# Antibody substitutions against 7,8-dihydroneopterin aldolase

Target, bacterial 7,8-dihydroneopterin aldolase: MSDLIRIVGVKAKGFHGVLESEQKRGQKFIVDVELRLTLSKLNDDLTKTVNYAQVAMVINDQITGKPQKLIESLAENIAVKILKDFKKVKSVKVTVHKPKAPIALNFKDIQVEIERSR

Starting antibody Fv, numbered sequentially along each chain: VH: QVHLVQSGAEVKEPGSSVTVSCKASGGNSNIPYMSWVRQAPGQGLEWMGGIIPFLDIATSAQRFQGRVTFTADESTTTVYMDLSSLRSDDTAVYYCARHTYFPSKYIENNLVFVMESWGQGTLVTVSS VL: EIVMTQSPATLSLSSGERATLSCRASRSVKYGLAWYQQKPGQAPRLLIYDVTSRATGFSARFAGSGSGTEFTLTISSLQSEDSAIYYCQQNPDLLPRTFGQGTKVEIK

Structure prediction before any mutation:
Amino acid sequence: MSDLIRIVGVKAKGFHGVLESEQKRGQKFIVDVELRLTLSKLNDDLTKTVNYAQVAMVINDQITGKPQKLIESLAENIAVKILKDFKKVKSVKVTVHKPKAPIALNFKDIQVEIERSR
Amino acid sequence: QVHLVQSGAEVKEPGSSVTVSCKASGGNSNIPYMSWVRQAPGQGLEWMGGIIPFLDIATSAQRFQGRVTFTADESTTTVYMDLSSLRSDDTAVYYCARHTYFPSKYIENNLVFVMESWGQGTLVTVSS
Amino acid sequence: EIVMTQSPATLSLSSGERATLSCRASRSVKYGLAWYQQKPGQAPRLLIYDVTSRATGFSARFAGSGSGTEFTLTISSLQSEDSAIYYCQQNPDLLPRTFGQGTKVEIK
């Protein structure tokens, strides 16, 4: 059983979506990640773990960067980037929230959740 | 393709304050990690501090603590440096810089953050 | 606080010669080191990051090396456009901390 680091609620404005209004005006997205890795035997050595502030920077960069049509793609890009940049991460679960999706329905949130492993 | 444009030159009296602005535009103009660096006439580069707005992190070099404040307005993609209690040795060109990052070749789980985009600089002159 | 010390203060060489610039940290910065080039009247420009990686727009004539406390920038065949002040900077994490005082490279 692997240990976990959770980063919850990274929020930023992005322009992801298929609608022209979404691509021009943007909206807030929220991202959570769970990182599975081994945290035993660190001996208080920062180089033997993952810096969660750096992971948050990567997430923010993906939200605010190149627009994707699908939030599934955004989630995939975040997962791939984290696994590429942080070799100690065995798997990552990414949840992308789109609470202000322009749908004429009464809802609290729309989420896509994916998990990727090495 | 990110361009950083700073506010214009200023002449200030000792004891006063100055605000230098730095607006990001073009390309991906968000402001994830920004630093301020100054250079007195004929002198080297001096890192003053920086800000990571979305993490609510701002830090300053020890010699400026209590005198400098960094703020950001994400709606206008602008960062600000406020320096108070000005004295003649604060006369310098003040630069803003936007960081980017790369995976380290040498430390496996580490990103390297560097000042890749620089503003044009703002001359602040404190009269003697 | 980590102090970055550069040597020499000025390096005056002929076109085509090899320039060697030193940067010494007062404590180990591991691989958290960058080099910047600054020409008169201009903002600094990122030259080398992660000790050895060249930034876009610089030729292979520029090479970085070192680790820990001792770092070197080499310019293998000096050209007139290389005349500038070169600064090393320690940046071991998210927040870069200090610059060296600079080495001025002049073409005779």

All structures and all verdicts on binding here are computed, not measured.

## Heavy Y33N+F113S

Q: Heavy Tyr33 in CDR-H1 packs against target Met57, and heavy Phe113 in CDR-H3 against target Gln54 and Met57. Would Y33N+F113S hurt binding?

A: Yes, it is predicted to hurt badly. Asn33 only grazes Met57, and Ser113 makes no lasting contact. Heavy Tyr101 also loses target Val58 and Asp61, although CDR-H1 gains hydrogen bonds to the target backbone. Small polar side chains probably cover the methionine poorly.

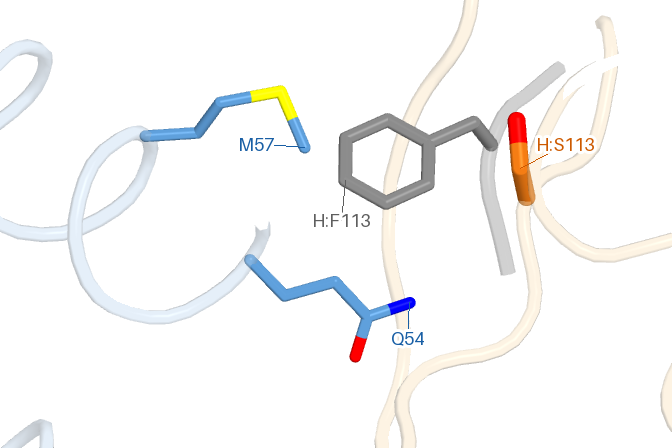
Heavy F113S near target Gln54 and Met57, with the old side chain gray, the new one orange and target residues blue. Only one of the repeated predictions is pictured each time, with dashes for its possible hydrogen bonds; the text counts only contacts that most of the models share.

## Heavy F113G

Q: Is it correct that F113G, removing the heavy-chain ring from target Gln54 and Met57, outperforms the starting design?

A: No, it is predicted to underperform by far, and no reliable bound structure emerges. Glycine probably leaves a gap and loosens the loop.

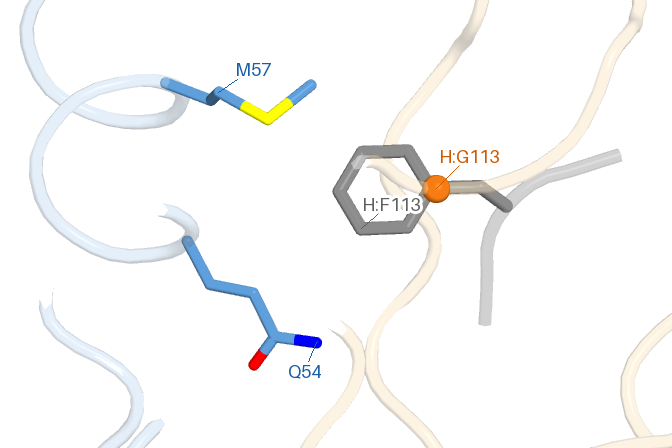
Heavy F113G beside target Gln54 and Met57.

## Heavy F54W + light L94F

Q: Heavy Phe54 in CDR-H2 rests on target Ala56, Met57 and Asn60, and light Leu94 in CDR-L3 on target Gln54. Is F54W+L94F worth making?

A: Probably not; predicted binding falls steeply. Trp54 keeps the old contacts and adds target Val10, while Phe94 shifts to target Ala53 and Met57. The contacts do not explain the loss.

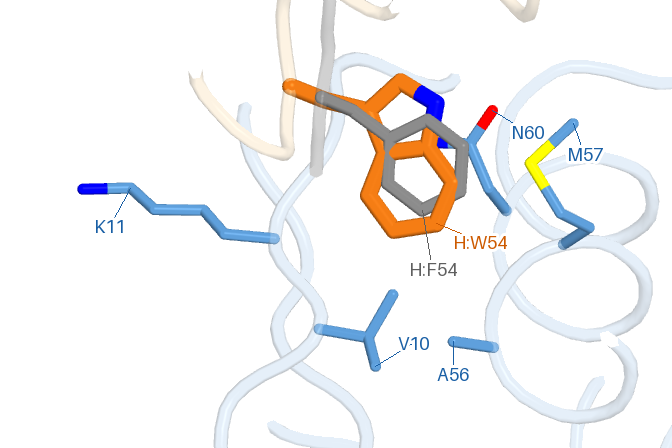
Heavy F54W among target Val10, Lys11, Ala56, Met57 and Asn60.

## Heavy F54Q+L111E

Q: Heavy Phe54 covers target Ala56, Met57 and Asn60. Heavy Leu111 in CDR-H3 packs against target Gln54, Asp85 and Phe86, and its backbone hydrogen-bonds to Gln54. Would F54Q+L111E hurt?

A: Yes, a large loss is predicted, and the mutant cannot be placed with confidence. Two hydrophobic contacts turn polar, and the glutamate may repel Asp85.

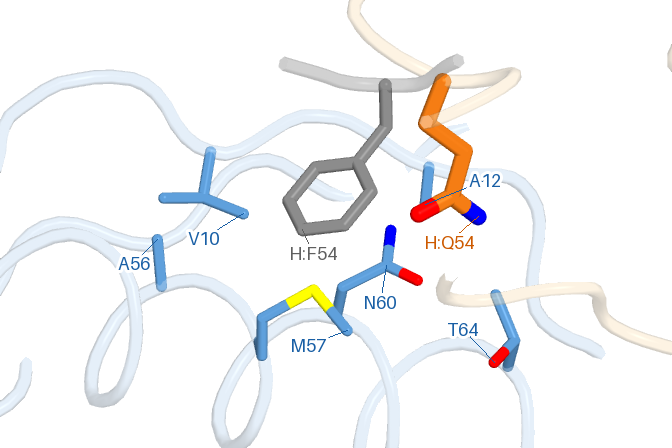
Heavy F54Q, overlaid on the earlier pose, near target Val10, Ala56, Met57 and Asn60.

## Heavy N28D+L55R

Q: Heavy Asn28 in CDR-H1 skims target Asp61, Thr64 and Gly65, and heavy Leu55 in CDR-H2 skims target Ala53, Ala56 and Met57. Is it correct that N28D+L55R beats the starting design?

A: No, it is expected to do far worse, and how it would sit is uncertain. An acid near Asp61 or a charge beside nonpolar residues could each be responsible.

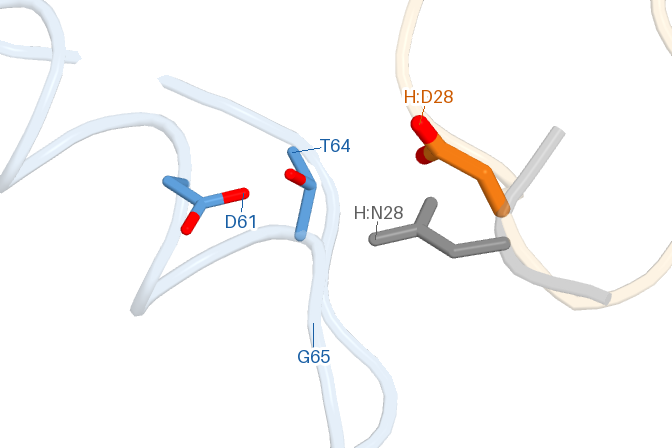
Heavy N28D, overlaid on the earlier pose, near target Asp61, Thr64 and Gly65.

## Light L94I

Q: Light Leu94 lies against target Gln54. Is L94I worth a try?

A: Probably not; binding is predicted to fall. Ile94 merely brushes target Ala53 and Met57. Branching closer to the backbone may suit this spot less well.

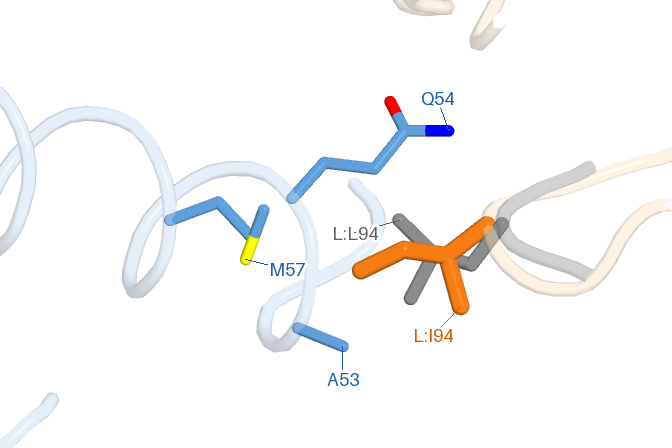
Light L94I near target Ala53, Gln54 and Met57.

## Heavy P32S+N109D

Q: Heavy Pro32 in CDR-H1 hardly reaches target Met57 and Asn60. Heavy Asn109 in CDR-H3 packs against target Phe86 and Lys88 and hydrogen-bonds to the backbone of Lys87 and Lys88. Would P32S+N109D hurt?

A: No, it should actually help. Ser32 hydrogen-bonds to Asn60. Asp109 keeps the asparagine's contacts, packs against Lys87 too and forms a salt bridge with Lys88. An acid plausibly suits this lysine-bearing loop, but either substitution could account for the gain. Both are carried forward in the best design so far.

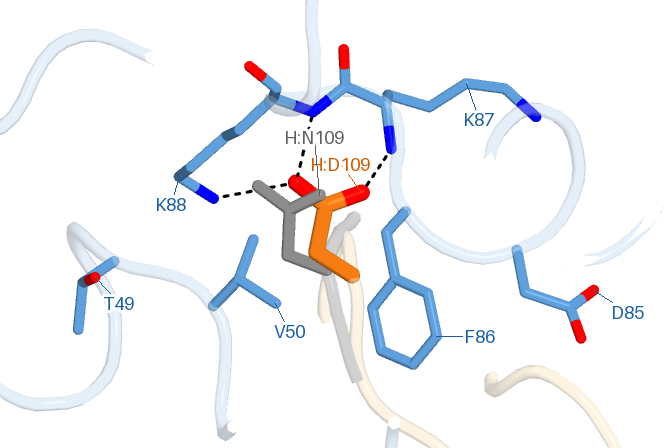
Heavy N109D beside target Phe86, Lys87 and Lys88.

## Heavy F54Y

Q: Heavy Phe54 now touches target Val10 as well as Ala56, Met57 and Asn60. Is it correct that F54Y outperforms the best design so far?

A: No, predicted binding is far weaker. Tyr54 retains only Asn60. This largely nonpolar patch probably accommodates the added hydroxyl poorly.

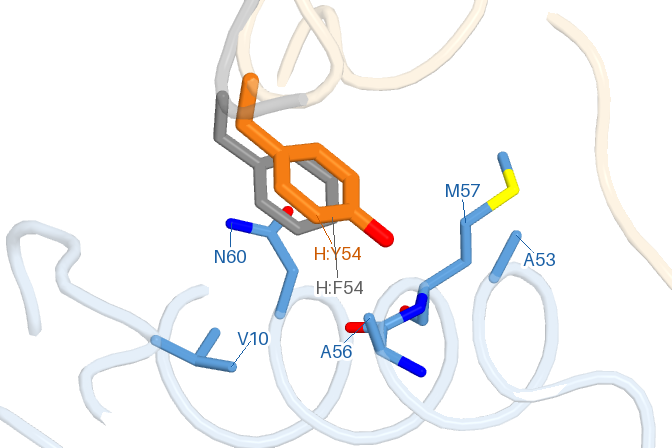
Heavy F54Y near target Val10, Ala53, Ala56, Met57 and Asn60.

## Heavy Y101L+D109I

Q: Heavy Tyr101 in CDR-H3 packs against target Val58, Asp61 and Lys81 and hydrogen-bonds to Asp61. Heavy Asp109 grips target Phe86, Lys87 and Lys88. Is Y101L+D109I worthwhile?

A: Probably not; a large drop is predicted. Leu101 touches target Met57 and Val58, Ile109 has no stable contact, and heavy Asn110 loses its hydrogen bond to target Gln54. Isoleucine's side chain can form neither hydrogen bonds nor a salt bridge, though losing the ring at heavy 101 may also matter.

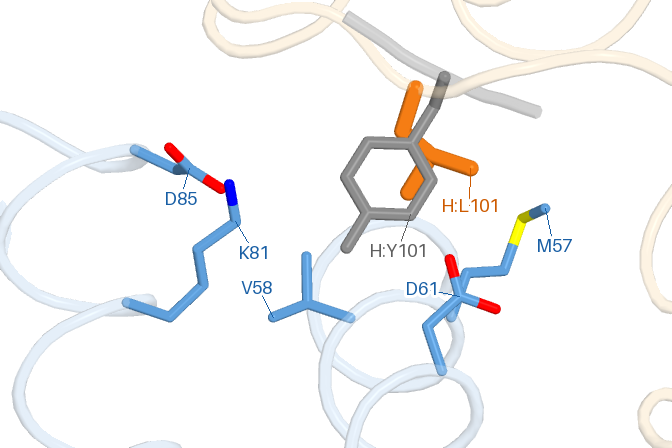
Heavy Y101L near target Met57, Val58, Asp61, Lys81 and Asp85.

## Heavy Y33H

Q: Heavy Tyr33 leans on target Met57. Would Y33H hurt binding?

A: No, it is predicted to help. His33 still packs against Met57, so the contacts leave the gain unexplained. A smaller ring may fit better while preserving the cover that asparagine largely lost. Y33H joins the best design so far.

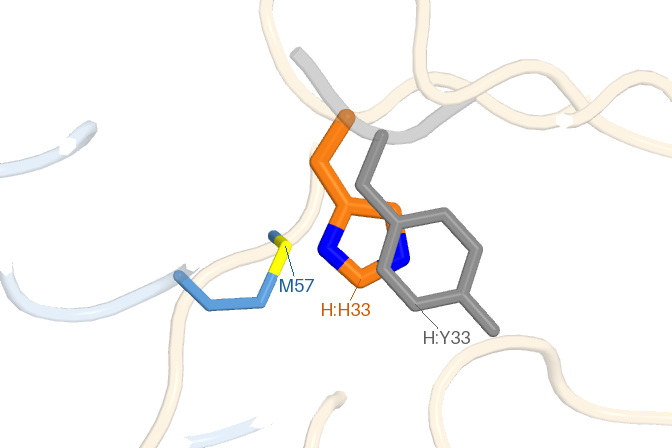
Heavy Y33H against target Met57.

## Light L94T

Q: Light Leu94 now only grazes target Ala53, Gln54 and Met57. Is it correct that L94T outperforms the best design so far?

A: No, it is predicted to underperform. Thr94 makes no consistent contact. Like isoleucine, threonine branches near the backbone, and leucine's shape may be useful even at the fringe.

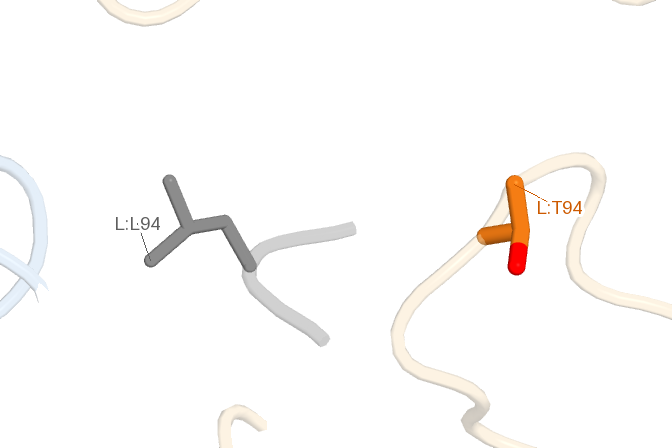
Light L94T, with the earlier binder overlaid on the new pose and no target residue close enough to draw.

## Heavy Y101F

Q: Heavy Tyr101 touches target Val58, Asp61 and Lys81, with a hydrogen bond to Asp61. Is Y101F worth making?

A: Probably, yes; a gain in binding is predicted. Phe101 stays on Val58 and Asp61 but gives up Lys81 and the hydrogen bond. Perhaps that bond never repaid the cost of stripping water from the hydroxyl and the acid. The best design so far takes on Y101F.

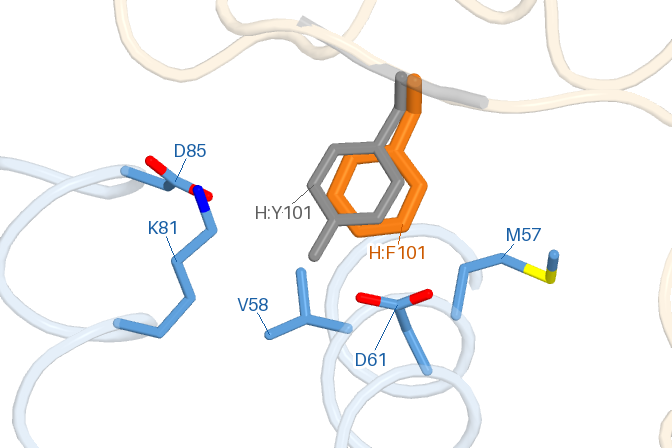
Heavy Y101F near target Met57, Val58, Asp61, Lys81 and Asp85.

## Heavy S32Q

Q: Heavy Ser32 hydrogen-bonds to target Asn60. Would S32Q hurt?

A: Yes, it is predicted to hurt greatly. Gln32 loses that bond and rests on target Asp61 instead. Glutamine is probably too long for a spot that serine fits.

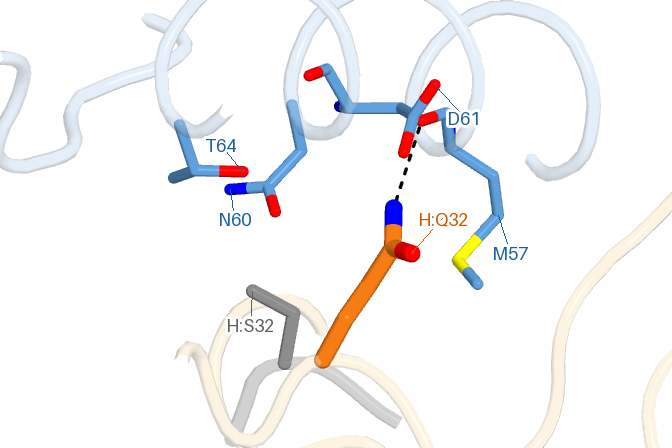
Heavy S32Q near target Met57, Asn60, Asp61 and Thr64.

## Heavy F54W

Q: Heavy Phe54 sits on target Val10, Ala56, Met57 and Asn60. Is it correct that F54W alone beats the best design so far?

A: No, it is expected to bind less well. Trp54 touches the same residues, so the contacts offer no explanation. Its larger ring may fit less comfortably.

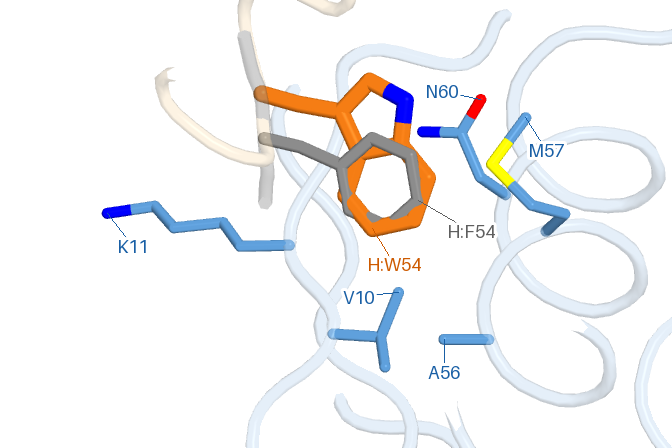
Heavy F54W beside target Val10, Lys11, Ala56, Met57 and Asn60.

## Heavy I57T+L111F

Q: Heavy Ile57 in CDR-H2 has no regular target contact. Heavy Leu111 packs against target Gln54, Asp85 and Phe86, with a backbone hydrogen bond to Gln54. Is I57T+L111F worth it?

A: Probably not; predicted binding drops sharply. Thr57 also stays clear of the target, and Phe111 keeps leucine's contacts and adds target Val58. However, heavy Ile52 comes off target Met57, and heavy Asp109 stops packing against target Lys88. The ring may displace its neighbors, or threonine may unsettle CDR-H2.

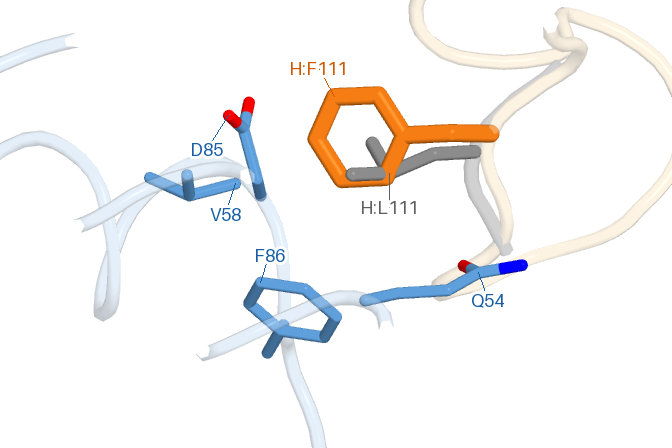
Heavy L111F among target Gln54, Val58, Asp85 and Phe86.

## Heavy F54Y with His33 and Phe101 present

Q: Heavy Phe54 still covers target Val10, Ala56, Met57 and Asn60. Would F54Y hurt in this background?

A: Yes, the predicted loss is again large. Tyr54 keeps Met57 and Asn60 but loses Val10 and Ala56. Heavy Leu55 and light Leu94 settle onto Met57, apparently without offsetting the hydroxyl's cost.

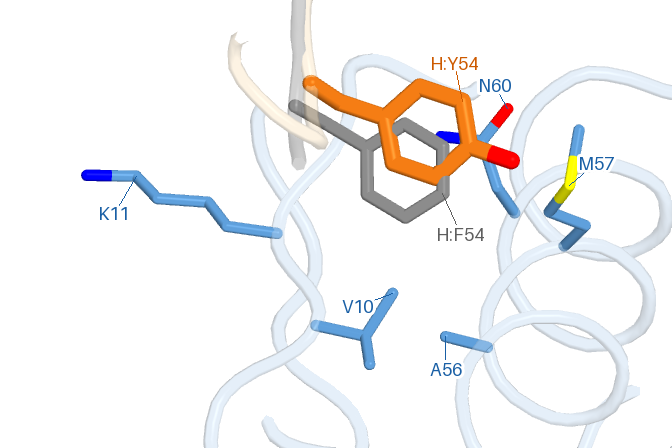
Heavy F54Y near target Val10, Lys11, Ala56, Met57 and Asn60.

## Heavy F54Y+F113I

Q: Heavy Phe54 and Phe113 both touch target Met57, the first also reaching Val10, Ala56 and Asn60, and the second Gln54. Is it correct that F54Y+F113I outperforms the best design so far?

A: No, it is predicted to fall far short. Tyr54 holds only Ala56 and Asn60, and Ile113 only Met57. Despite new contacts elsewhere, heavy Ile52 leaves Met57 and heavy Leu111 leaves target Asp85. F54Y is costly alone, so isoleucine's share is unclear.

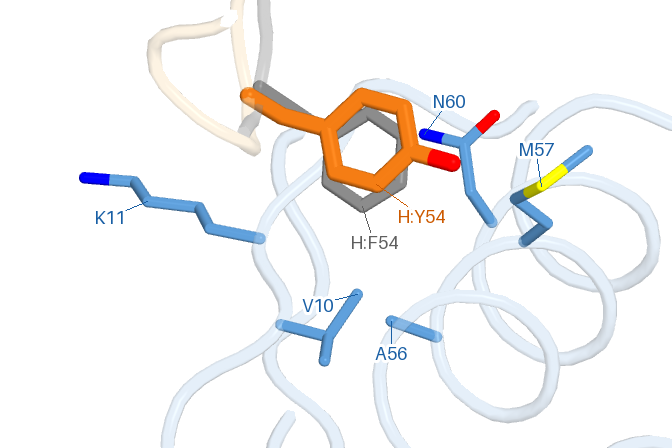
Heavy F54Y beside target Val10, Lys11, Ala56, Met57 and Asn60.

## The resulting design

The best design overall carries heavy P32S+Y33H+Y101F+N109D. It has a confidently modelled interface and is predicted to bind far better than the start.

Final sequence: VH: QVHLVQSGAEVKEPGSSVTVSCKASGGNSNISHMSWVRQAPGQGLEWMGGIIPFLDIATSAQRFQGRVTFTADESTTTVYMDLSSLRSDDTAVYYCARHTFFPSKYIEDNLVFVMESWGQGTLVTVSS VL: EIVMTQSPATLSLSSGERATLSCRASRSVKYGLAWYQQKPGQAPRLLIYDVTSRATGFSARFAGSGSGTEFTLTISSLQSEDSAIYYCQQNPDLLPRTFGQGTKVEIK

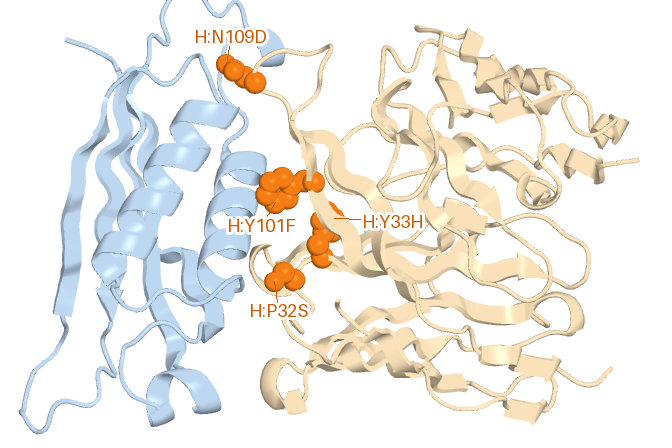
The final complex, with the target pale blue, the binder pale orange and side chains that differ from the start as orange spheres.

## What this target wants from a binder

The predictions favor a close-fitting, mostly nonpolar cover over the target helix around Met57, supplied by heavy His33, Ile52, Phe54 and Phe113. Phenylalanine is preferred at heavy 54 and 113. Histidine beats tyrosine at heavy 33, and phenylalanine beats it at heavy 101, over target Val58 and Asp61. Heavy Leu111 spans target Gln54, Asp85 and Phe86, and leucine also does best at light 94.

Around this core, the favored design uses short polar side chains: heavy Ser32 for target Asn60, and heavy Asp109 for the loop holding target Lys87 and Lys88. Heavy Asn30 and Asn110, never varied, hydrogen-bond to target Thr64 and Gln54.

The predictions argue against tyrosine or tryptophan at heavy 54, glycine at heavy 113, glutamine at heavy 32, and isoleucine or threonine at light 94. Mutants that put charges beside nonpolar patches also fare poorly, though these were tested only in pairs. Extra contacts alone do not ensure better predicted binding.